# Editing a minibinder against Rad52

The target is the DNA repair protein Rad52.

Target sequence: MGNKMTQINKKNMEIWEQLSKTNPKYTKPINKGWGTITTIDPMYQIKMMTNQFGPIGKGWSYHVNYHYTDKLIFAEVSIKYCLDAEWREFGPVCSVAPLGKNNGKLDDEAPKKAMTDALTKAFSHIGLCADVFLNEFDGNKYVIDDFDDQNSVKKTTGSTLNNNVANIKRRQNG

Starting binder sequence: MNLSPEDRRILEAIVRTARRNGLSEIAEGLLQEFEERVLSDPRAQMFLAAARDLVREETARRQ

Here is the predicted structure of the unmutated complex.
């Protein structure tokens, strides 16, 4: 039963739908006192972009600009990708991290925190792992259609409370 | 330093929220960024959104 509006909407959502379901094998829950967040392996995200668009540098790439103040670092990420033999670009997507820790000392991880958070946000804007960010991720439950392989059947809490800040930084350092 | 009146209201709301939640160092950094660097209009809302996200995340972490 496809009408013209339904076909247009399917076309607009094609990349989003292809990227939005997260394989639970590449996630870990982190329990906090106020809730549970789901972290996503940064290399998994890079692999998904590469699978979708081709090798980094050939099918997609990203660029980061940093802006420092006395107390904060801002990171701006732009993504380019090739679709239908045409290059497209979006961004910049911005994130920021404090340069100081709660104890008053310098946080030497602040640039990585800002960059990895901005990169994760940018990926999510085209749909990558969007089920985690939209609180639609449930590792205990089959989302339709991925029949058989069972690799995605693991449990999860589906919480998205702090997943953006923690996800890429921790994985990329590993 | 020449944010639109609407963007200045948004910045002030973010700063006020940060101070209320014990994030005064972040609040001062945000004011410094927007005072020292004249953001072009196309980027001002992007930086304000990042600032809002930072304040929200740091508030949740301290809960």
């Amino acid at each position: 039963m496809g009408n013209k509006m339904t076909q247009i909407n399917k076309k607009n959502m094609e990349i989003w739908e292809q990227l939005s379901k997260t394989n639970p094998k590449y996630t870990k829950p982190i329990n906090k006192g106020w809730g549970t967040i789901t972290t996503i392996d940064p290399m998994y995200q890079i692999k998904m972009m590469t699978n979708q668009f081709g090798p980094i540098g050939k099918g997609w790439s990203y660029h980061v600009n940093y802006h420092y103040t006395d107390k904060l670092i801002f990171a701006e990420v732009s993504i380019k990708y090739c679709l239908d033999a045409e290059w497209r670009e979006f961004g910049p997507v911005c994130s920021v991290a404090p340069l100081g820790k709660n104890n008053g000392k310098l946080d030497d991880e602040a640039p990585k925190k800002a960059m990895t958070d901005a990169l994760t946000k940018a990926f999510s804007h085209i749909g990558l792992c969007a089920d985690v960010f939209l609180n639609e991720f449930d590792g205990n439950k089959y989302v339709i259609d991925d029949f058989d392989d069972q690799n995605s059947v693991k449990k999860t809490t589906g919480s998205t409370l702090n997943n953006n800040v923690a996800n890429i930084k921790r994985r990329q350092n590993g | 330093m020449n944010l639109s009146p609407e963007d200045r209201r948004i910045l002030e709301a973010i700063v006020r929220t940060a101070r209320r939640n014990g994030l005064s160092e972040i609040a001062e950094g945000l004011l410094q960024e927007f005072e020292e660097r004249v953001l072009s209009d196309p980027r001002a809302q992007m930086f304000l959104a990042a600032a809002r996200d930072l304040v929200r995340e740091e508030t949740a972490r301290r809960q």

All structures and binding changes described here are computed predictions rather than measurements.

1. With Asp7Asn + Leu39Ala + Thr59Ile, the binder is predicted to grip the target far worse than the starting design, which remains the running best. The edits lie in helix 1, a loop and helix 3, respectively. None of the original residues touches the target steadily, so the contacts do not explain why the mutant cannot be placed reliably. An effect on the binder's own fold is possible.

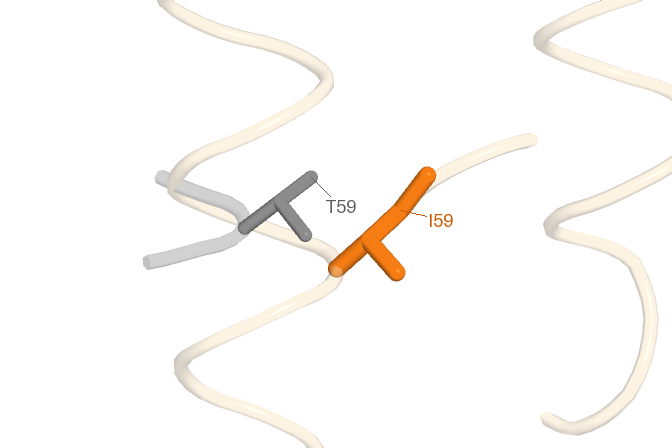
Thr59Ile, with no target residue near enough to draw; close-ups show the old side chain in gray, the new one in orange and target residues in blue. Dashes in these pictures mark polar contacts in a single prediction; only those that persist from model to model count as bonds in the text.

2. The expected effect of Gly29Asp + Glu33Asn + Arg37Leu is that binding gets much weaker. In the running best, Gly29 of helix 2 grazes target Lys71 and Leu72, Glu33 rests against target Thr69 and Phe74, and loop residue Arg37 hydrogen-bonds to target His67. The mutant has no dependable bound position. Leucine cannot make that side-chain bond, and asparagine has less reach than glutamate, but no single edit can be blamed.

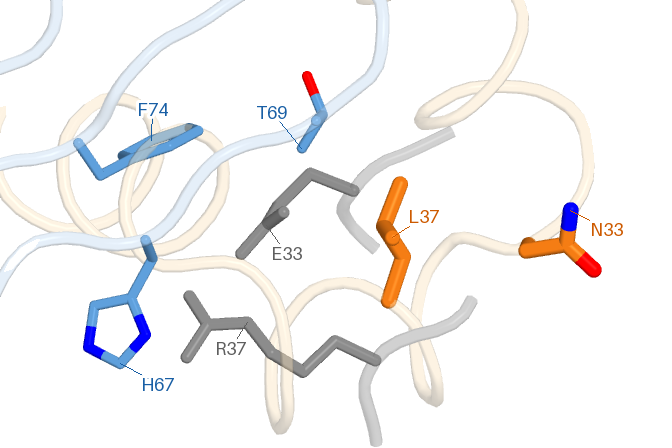
Glu33Asn + Arg37Leu beside target His67, Thr69 and Phe74.

3. For Ile26Met + Gly29Leu + Ala51Met, predicted affinity declines steeply from the running best. Before the edits, Ile26 of helix 2 lies against target Pro98, and Ala51 of helix 3 just reaches target Val96. Afterward, the binder's placement is uncertain. Two very small residues at the interface become large ones, so crowding may outweigh any benefit from the added hydrophobic surface.

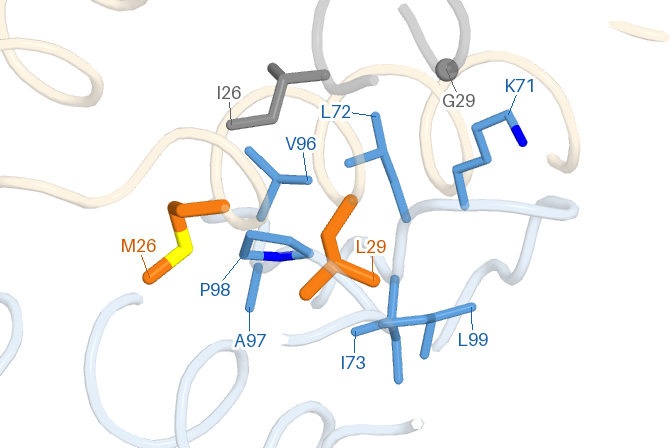
Ile26Met + Gly29Leu near target Lys71, Leu72, Val96 and Pro98.

4. Glu33Phe appears highly beneficial to predicted binding, and this mutant becomes the running best. The phenylalanine keeps glutamate's contacts with target Thr69 and Phe74 and adds target His67. Meanwhile, binder Arg37 trades its hydrogen bond to target His67 for one to the backbone of target Tyr68. This edit stands alone, so the gain belongs to it. A patch bounded by two rings probably suits a flat, nonpolar side chain better than a carboxylate, which is costly to shield from water.

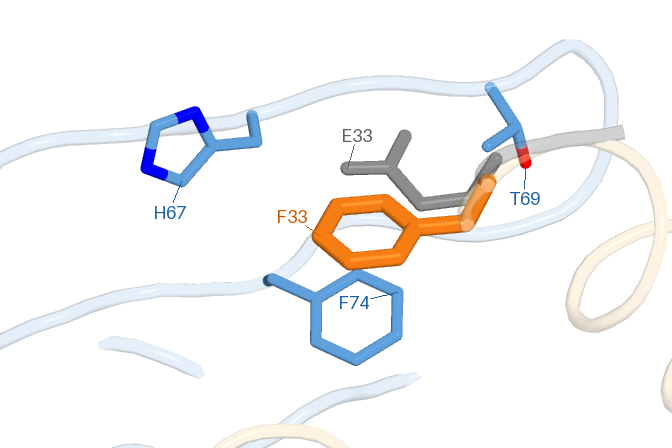
Glu33Phe with target His67, Thr69 and Phe74.

5. For Arg43Lys + Met46Ala + Glu57Gly, the computed binding verdict is strongly unfavorable. All three sit in helix 3. Arg43 forms a salt bridge with target Glu76, Met46 lies across target Glu76, Pro92 and Cys94, and Glu57 only brushes target Ala166 and Arg170. No convincing complex emerges for the mutant. Lysine keeps the charge but changes the geometry, alanine removes packing surface, and glycine can loosen a helix, so each may contribute.

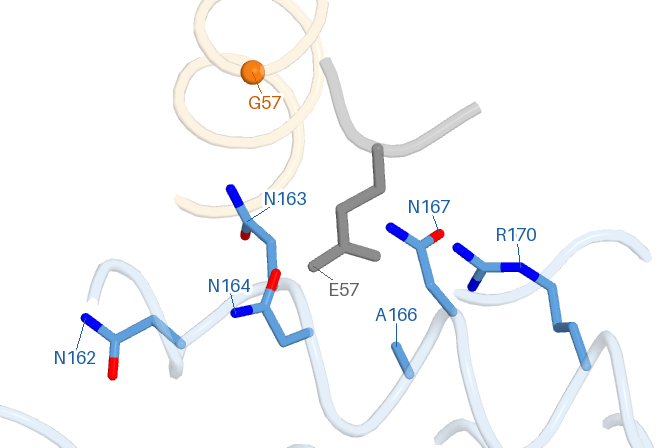
Glu57Gly near target Asn162, Ala166 and Arg170.

6. The Phe47Ile + Ala60Phe + Arg62His mutant, built from the running best, is predicted to be much the weaker binder. In the unedited helix 3, Phe47 contacts target His67, Phe74, Glu76 and Cys94. Ala60 sits against target Trp34 with a backbone hydrogen bond, and Arg62 hydrogen-bonds to target Asn102. The mutant cannot be positioned with confidence. Loss of the broad ring at position 47 is a plausible cause, although the other edits also disturb contact sites.

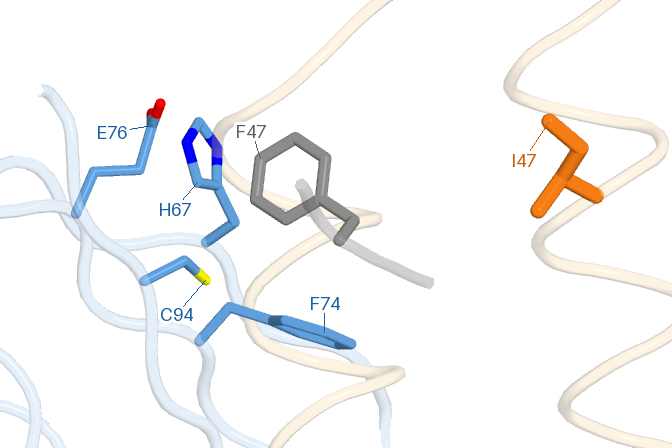
Phe47Ile with target His67, Phe74, Glu76 and Cys94.

7. With Glu57His, the binder is predicted to grip the target about the same, and the edit is not kept. Glutamate's faint contacts with target Ala166 and Arg170 give way to a histidine with no steady partner, and the binder shifts on the target. The glutamate apparently contributes little to the interface.

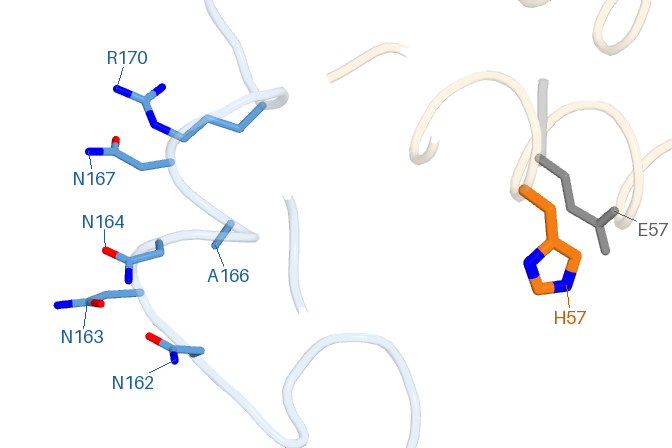
Glu57His near target Asn162, Ala166 and Arg170.

8. The expected effect of Glu25Asp + Arg37Thr + Glu57Gln is much weaker binding. Position 25 in helix 2 grazes target Lys71 with either acid. Gln57 loses the light contacts of glutamate, as histidine does without penalty. The clearest change is that Thr37 has no steady contact, whereas arginine hydrogen-bonds to the backbone of target Tyr68. Threonine is probably too short to span that gap, making it the leading suspect, though it is not tested alone.

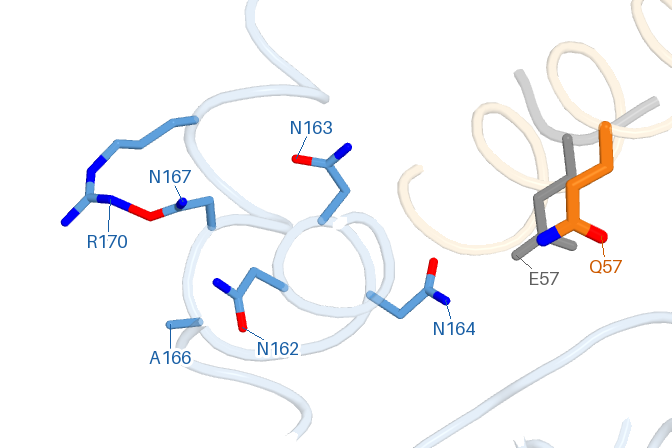
Glu57Gln near target Asn162, Ala166 and Arg170.

9. For Phe33Val, predicted affinity declines from the running best. Valine still meets target Thr69 and Phe74 but loses target His67. Binder Arg37 now leans against that histidine, without making up the difference. Hydrophobic character alone therefore seems insufficient at position 33, where the reach of the ring lets one side chain cover the whole patch.

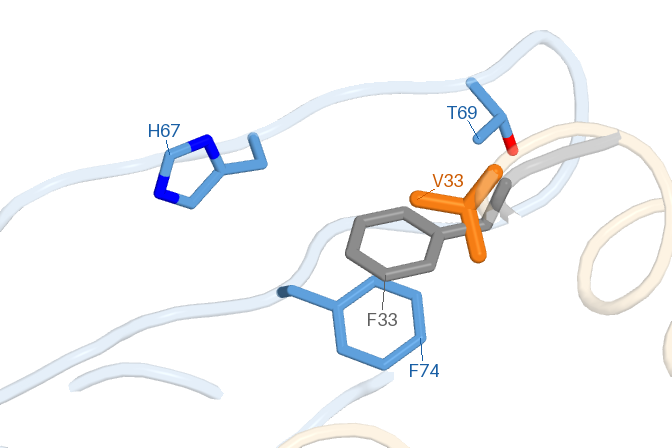
Phe33Val with target His67, Thr69 and Phe74.

10. Gly29Leu + Met46Ile + Arg62Gln appears severely detrimental to predicted binding. In the running best, Gly29 skims target Thr69, Lys71 and Leu72, Met46 covers target Glu76, Pro92 and Cys94, and Arg62 bonds to target Asn102. The mutant has no well-defined placement. Leucine may crowd the space beside helix 2, and isoleucine, branched near the backbone, may fit less well than flexible methionine. These effects cannot be separated here.

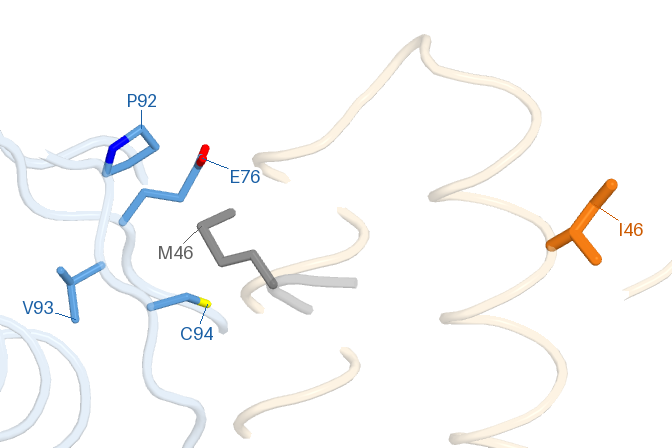
Met46Ile with target Glu76, Pro92, Val93 and Cys94.

11. For Asp53Tyr, the computed binding verdict is strongly unfavorable. Asp53 in helix 3 forms a salt bridge with target Lys121, and this one edit leaves the binder without a reliable bound position. Tyrosine removes the negative charge and adds a bulky ring. The result suggests that the charge pair is an anchor, although crowding could also play a part.

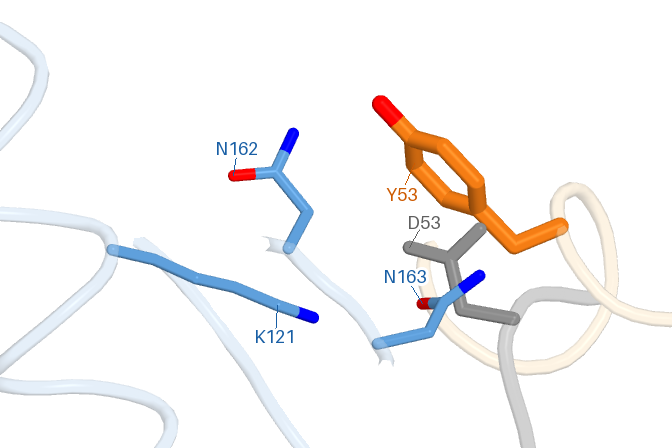
Asp53Tyr with target Lys121, Asn162 and Asn163.

12. The Pro42Glu + Ala51Gly + Glu57His mutant, built from the running best, is predicted to be the stronger binder, and all three edits are carried forward. They lie in helix 3. Position 42 has no steady target contact before or after, position 51 still just reaches target Val96, and His57 gives up glutamate's faint contacts. The binder shifts, but the contacts do not explain the gain. Since Glu57His alone is neutral, the benefit probably requires at least one of the other two edits.

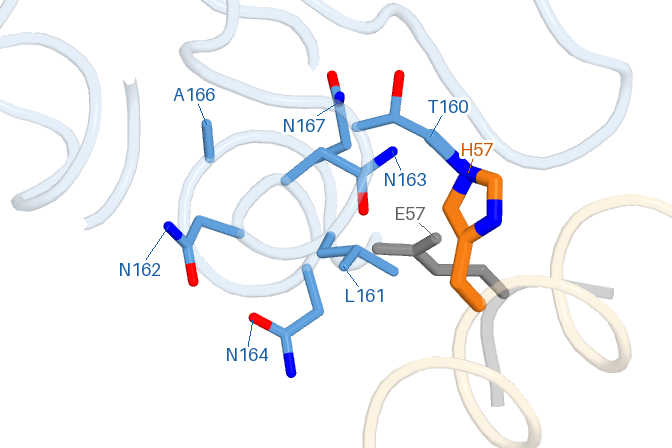
Glu57His near target Thr160, Leu161, Asn162 and Ala166.

13. With Gly29Arg + Gln32Glu + Arg43Tyr, the binder is predicted to grip the target far worse. In the running best, Gln32 of helix 2 rests on target Thr69 and Asp70 and hydrogen-bonds to the latter's backbone. The mutant yields no trustworthy complex, and each edit offers a possible reason. Glutamate brings a like charge toward target Asp70, tyrosine cannot keep the salt bridge to target Glu76, and arginine adds bulk where Gly29 approaches the target.

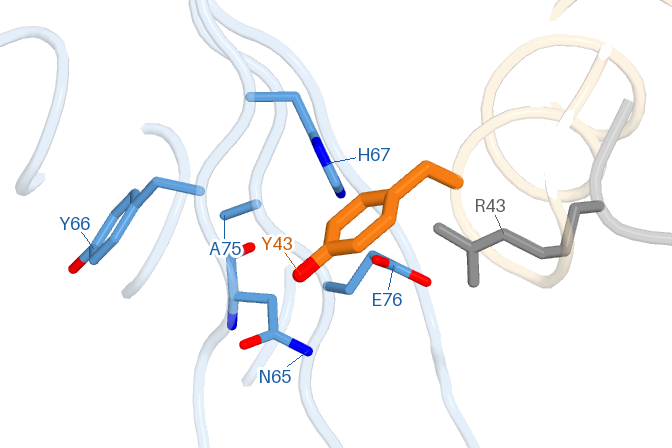
Arg43Tyr with target Asn65, His67 and Glu76.

14. The expected effect of Gly29Trp + Asp53Lys + Arg61His is that binding weakens greatly. Arg61 in helix 3 only brushes target Lys32 and Asn102 beforehand, so the mutant's uncertain placement more likely reflects the other edits. Tryptophan introduces a large ring beside target Thr69, Lys71 and Leu72. Lysine reverses the charge facing target Lys121, and the outcome agrees with that of Asp53Tyr.

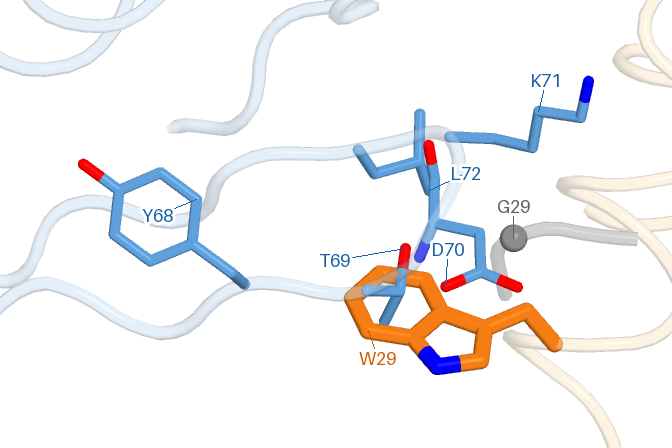
Gly29Trp with target Thr69, Asp70, Lys71 and Leu72.

15. For Ile26Leu + Gly29Leu + Met46Ile, predicted affinity falls far below that of the running best. The edits affect the contact of Ile26 with target Pro98, the approach of Gly29 to target Leu72, and the packing of Met46 around target Pro92. No bound arrangement is clear afterward. Mutant 10 shares two of these edits and fares similarly, which points toward that pair without distinguishing its members.

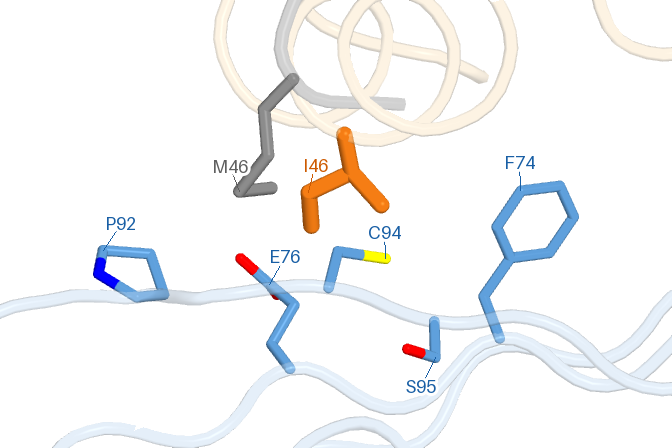
Met46Ile with target Phe74, Glu76, Pro92 and Cys94.

16. Phe33Ser + Arg62Phe + Gln63Ala appears detrimental to predicted binding. Serine keeps target Phe74 but loses target His67 and Thr69. At the binder's C terminus, Phe62 loses a light contact with target Asn102, and Ala63 merely grazes target Gly33, whereas glutamine lies against target Trp34. The binder shifts: its Gln32 leaves target Thr69 and gains a hydrogen bond to target Asp70, its Ala50 meets target Val96, and its Arg37 loses the bond to target Tyr68. By analogy with Phe33Val, the missing ring probably accounts for part of the decline.

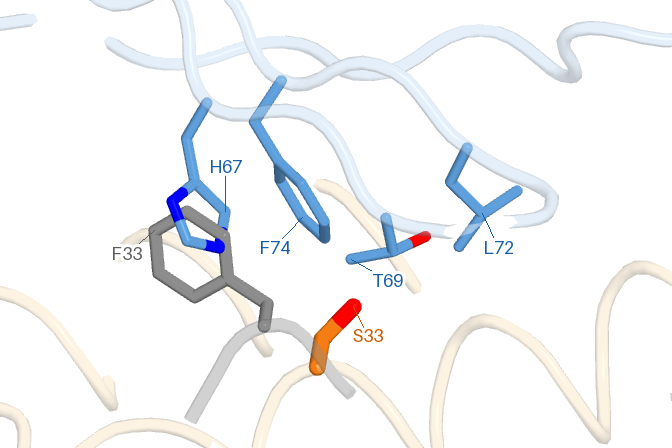
Phe33Ser with target His67, Thr69, Leu72 and Phe74.

17. For Asp7Asn + Arg19Glu + Ala50Gly, the computed binding verdict is favorable, and this mutant becomes the running best. Positions 7 and 19 in helix 1 make no steady target contact in either form. In helix 3, Ala50 rests on target Cys94 and Ser95, whereas glycine only skims target Cys94 and Val96. The binder shifts, its Glu25 gaining a salt bridge with target Lys71 as its Ile26 leaves target Pro98. Removing a methyl group may let the helices settle differently, but none of the edits is isolated.

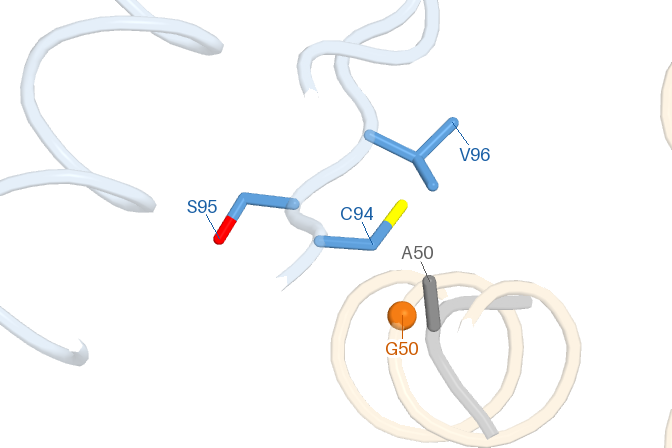
Ala50Gly with target Cys94, Ser95 and Val96.

18. The Phe47His mutant, built from the running best, is predicted to be by far the weaker binder. Phenylalanine spans target His67, Phe74, Glu76 and Cys94, while the histidine mutant cannot be placed reliably. Histidine is also aromatic, but it is smaller and more polar. This site therefore seems to need the size and hydrophobicity of phenylalanine as well as a flat shape.

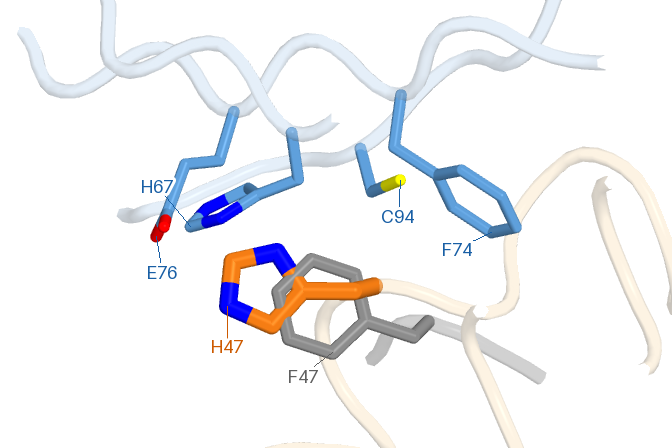
Phe47His with target His67, Phe74, Glu76 and Cys94.

The best design overall is mutant 17, which carries Asp7Asn + Arg19Glu + Glu33Phe + Pro42Glu + Ala50Gly + Ala51Gly + Glu57His. Its interface is modelled with confidence, and it is predicted to bind far better than the starting design.

Final binder sequence: MNLSPENRRILEAIVRTAERNGLSEIAEGLLQFFEERVLSDERAQMFLAGGRDLVRHETARRQ

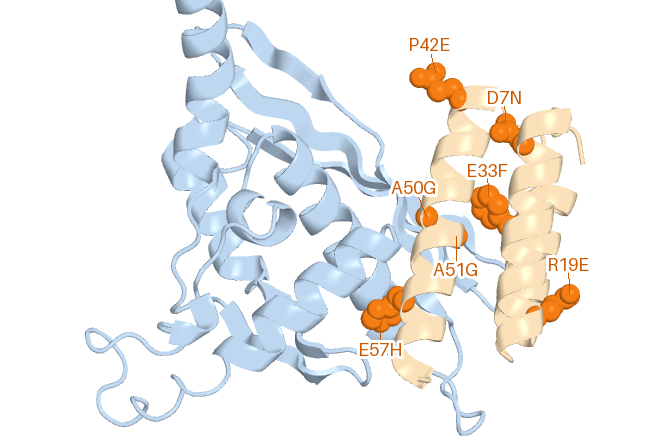
The final complex, with the target in pale blue, the binder in pale orange and side chains that differ from the start as orange spheres.

Against Rad52, the predictions favor a binder whose helices 2 and 3 lay nonpolar side chains across the target's strands. Phenylalanines at binder positions 33 and 47, both meeting target His67 and Phe74, have the most direct support, along with an aspartate at 53 facing target Lys121. Met46 and the long, basic Arg37 and Arg43 also seem worth keeping, though that evidence comes from combined edits. Binder Leu30 and Leu54 add untested hydrophobic packing, while Glu25, Gln32 and the backbone of Ala60 supply polar links to target Lys71, Asp70 and Trp34.

The predictions also favor designs with small residues where the helices approach the target. Every mutant that replaces binder Gly29 fares far worse, and glycines at 50 and 51 appear in improved designs, always alongside other edits. The changes to avoid are smaller or more polar residues at 33 and 47, loss of the acid at 53 and, less certainly, any side chain at 29.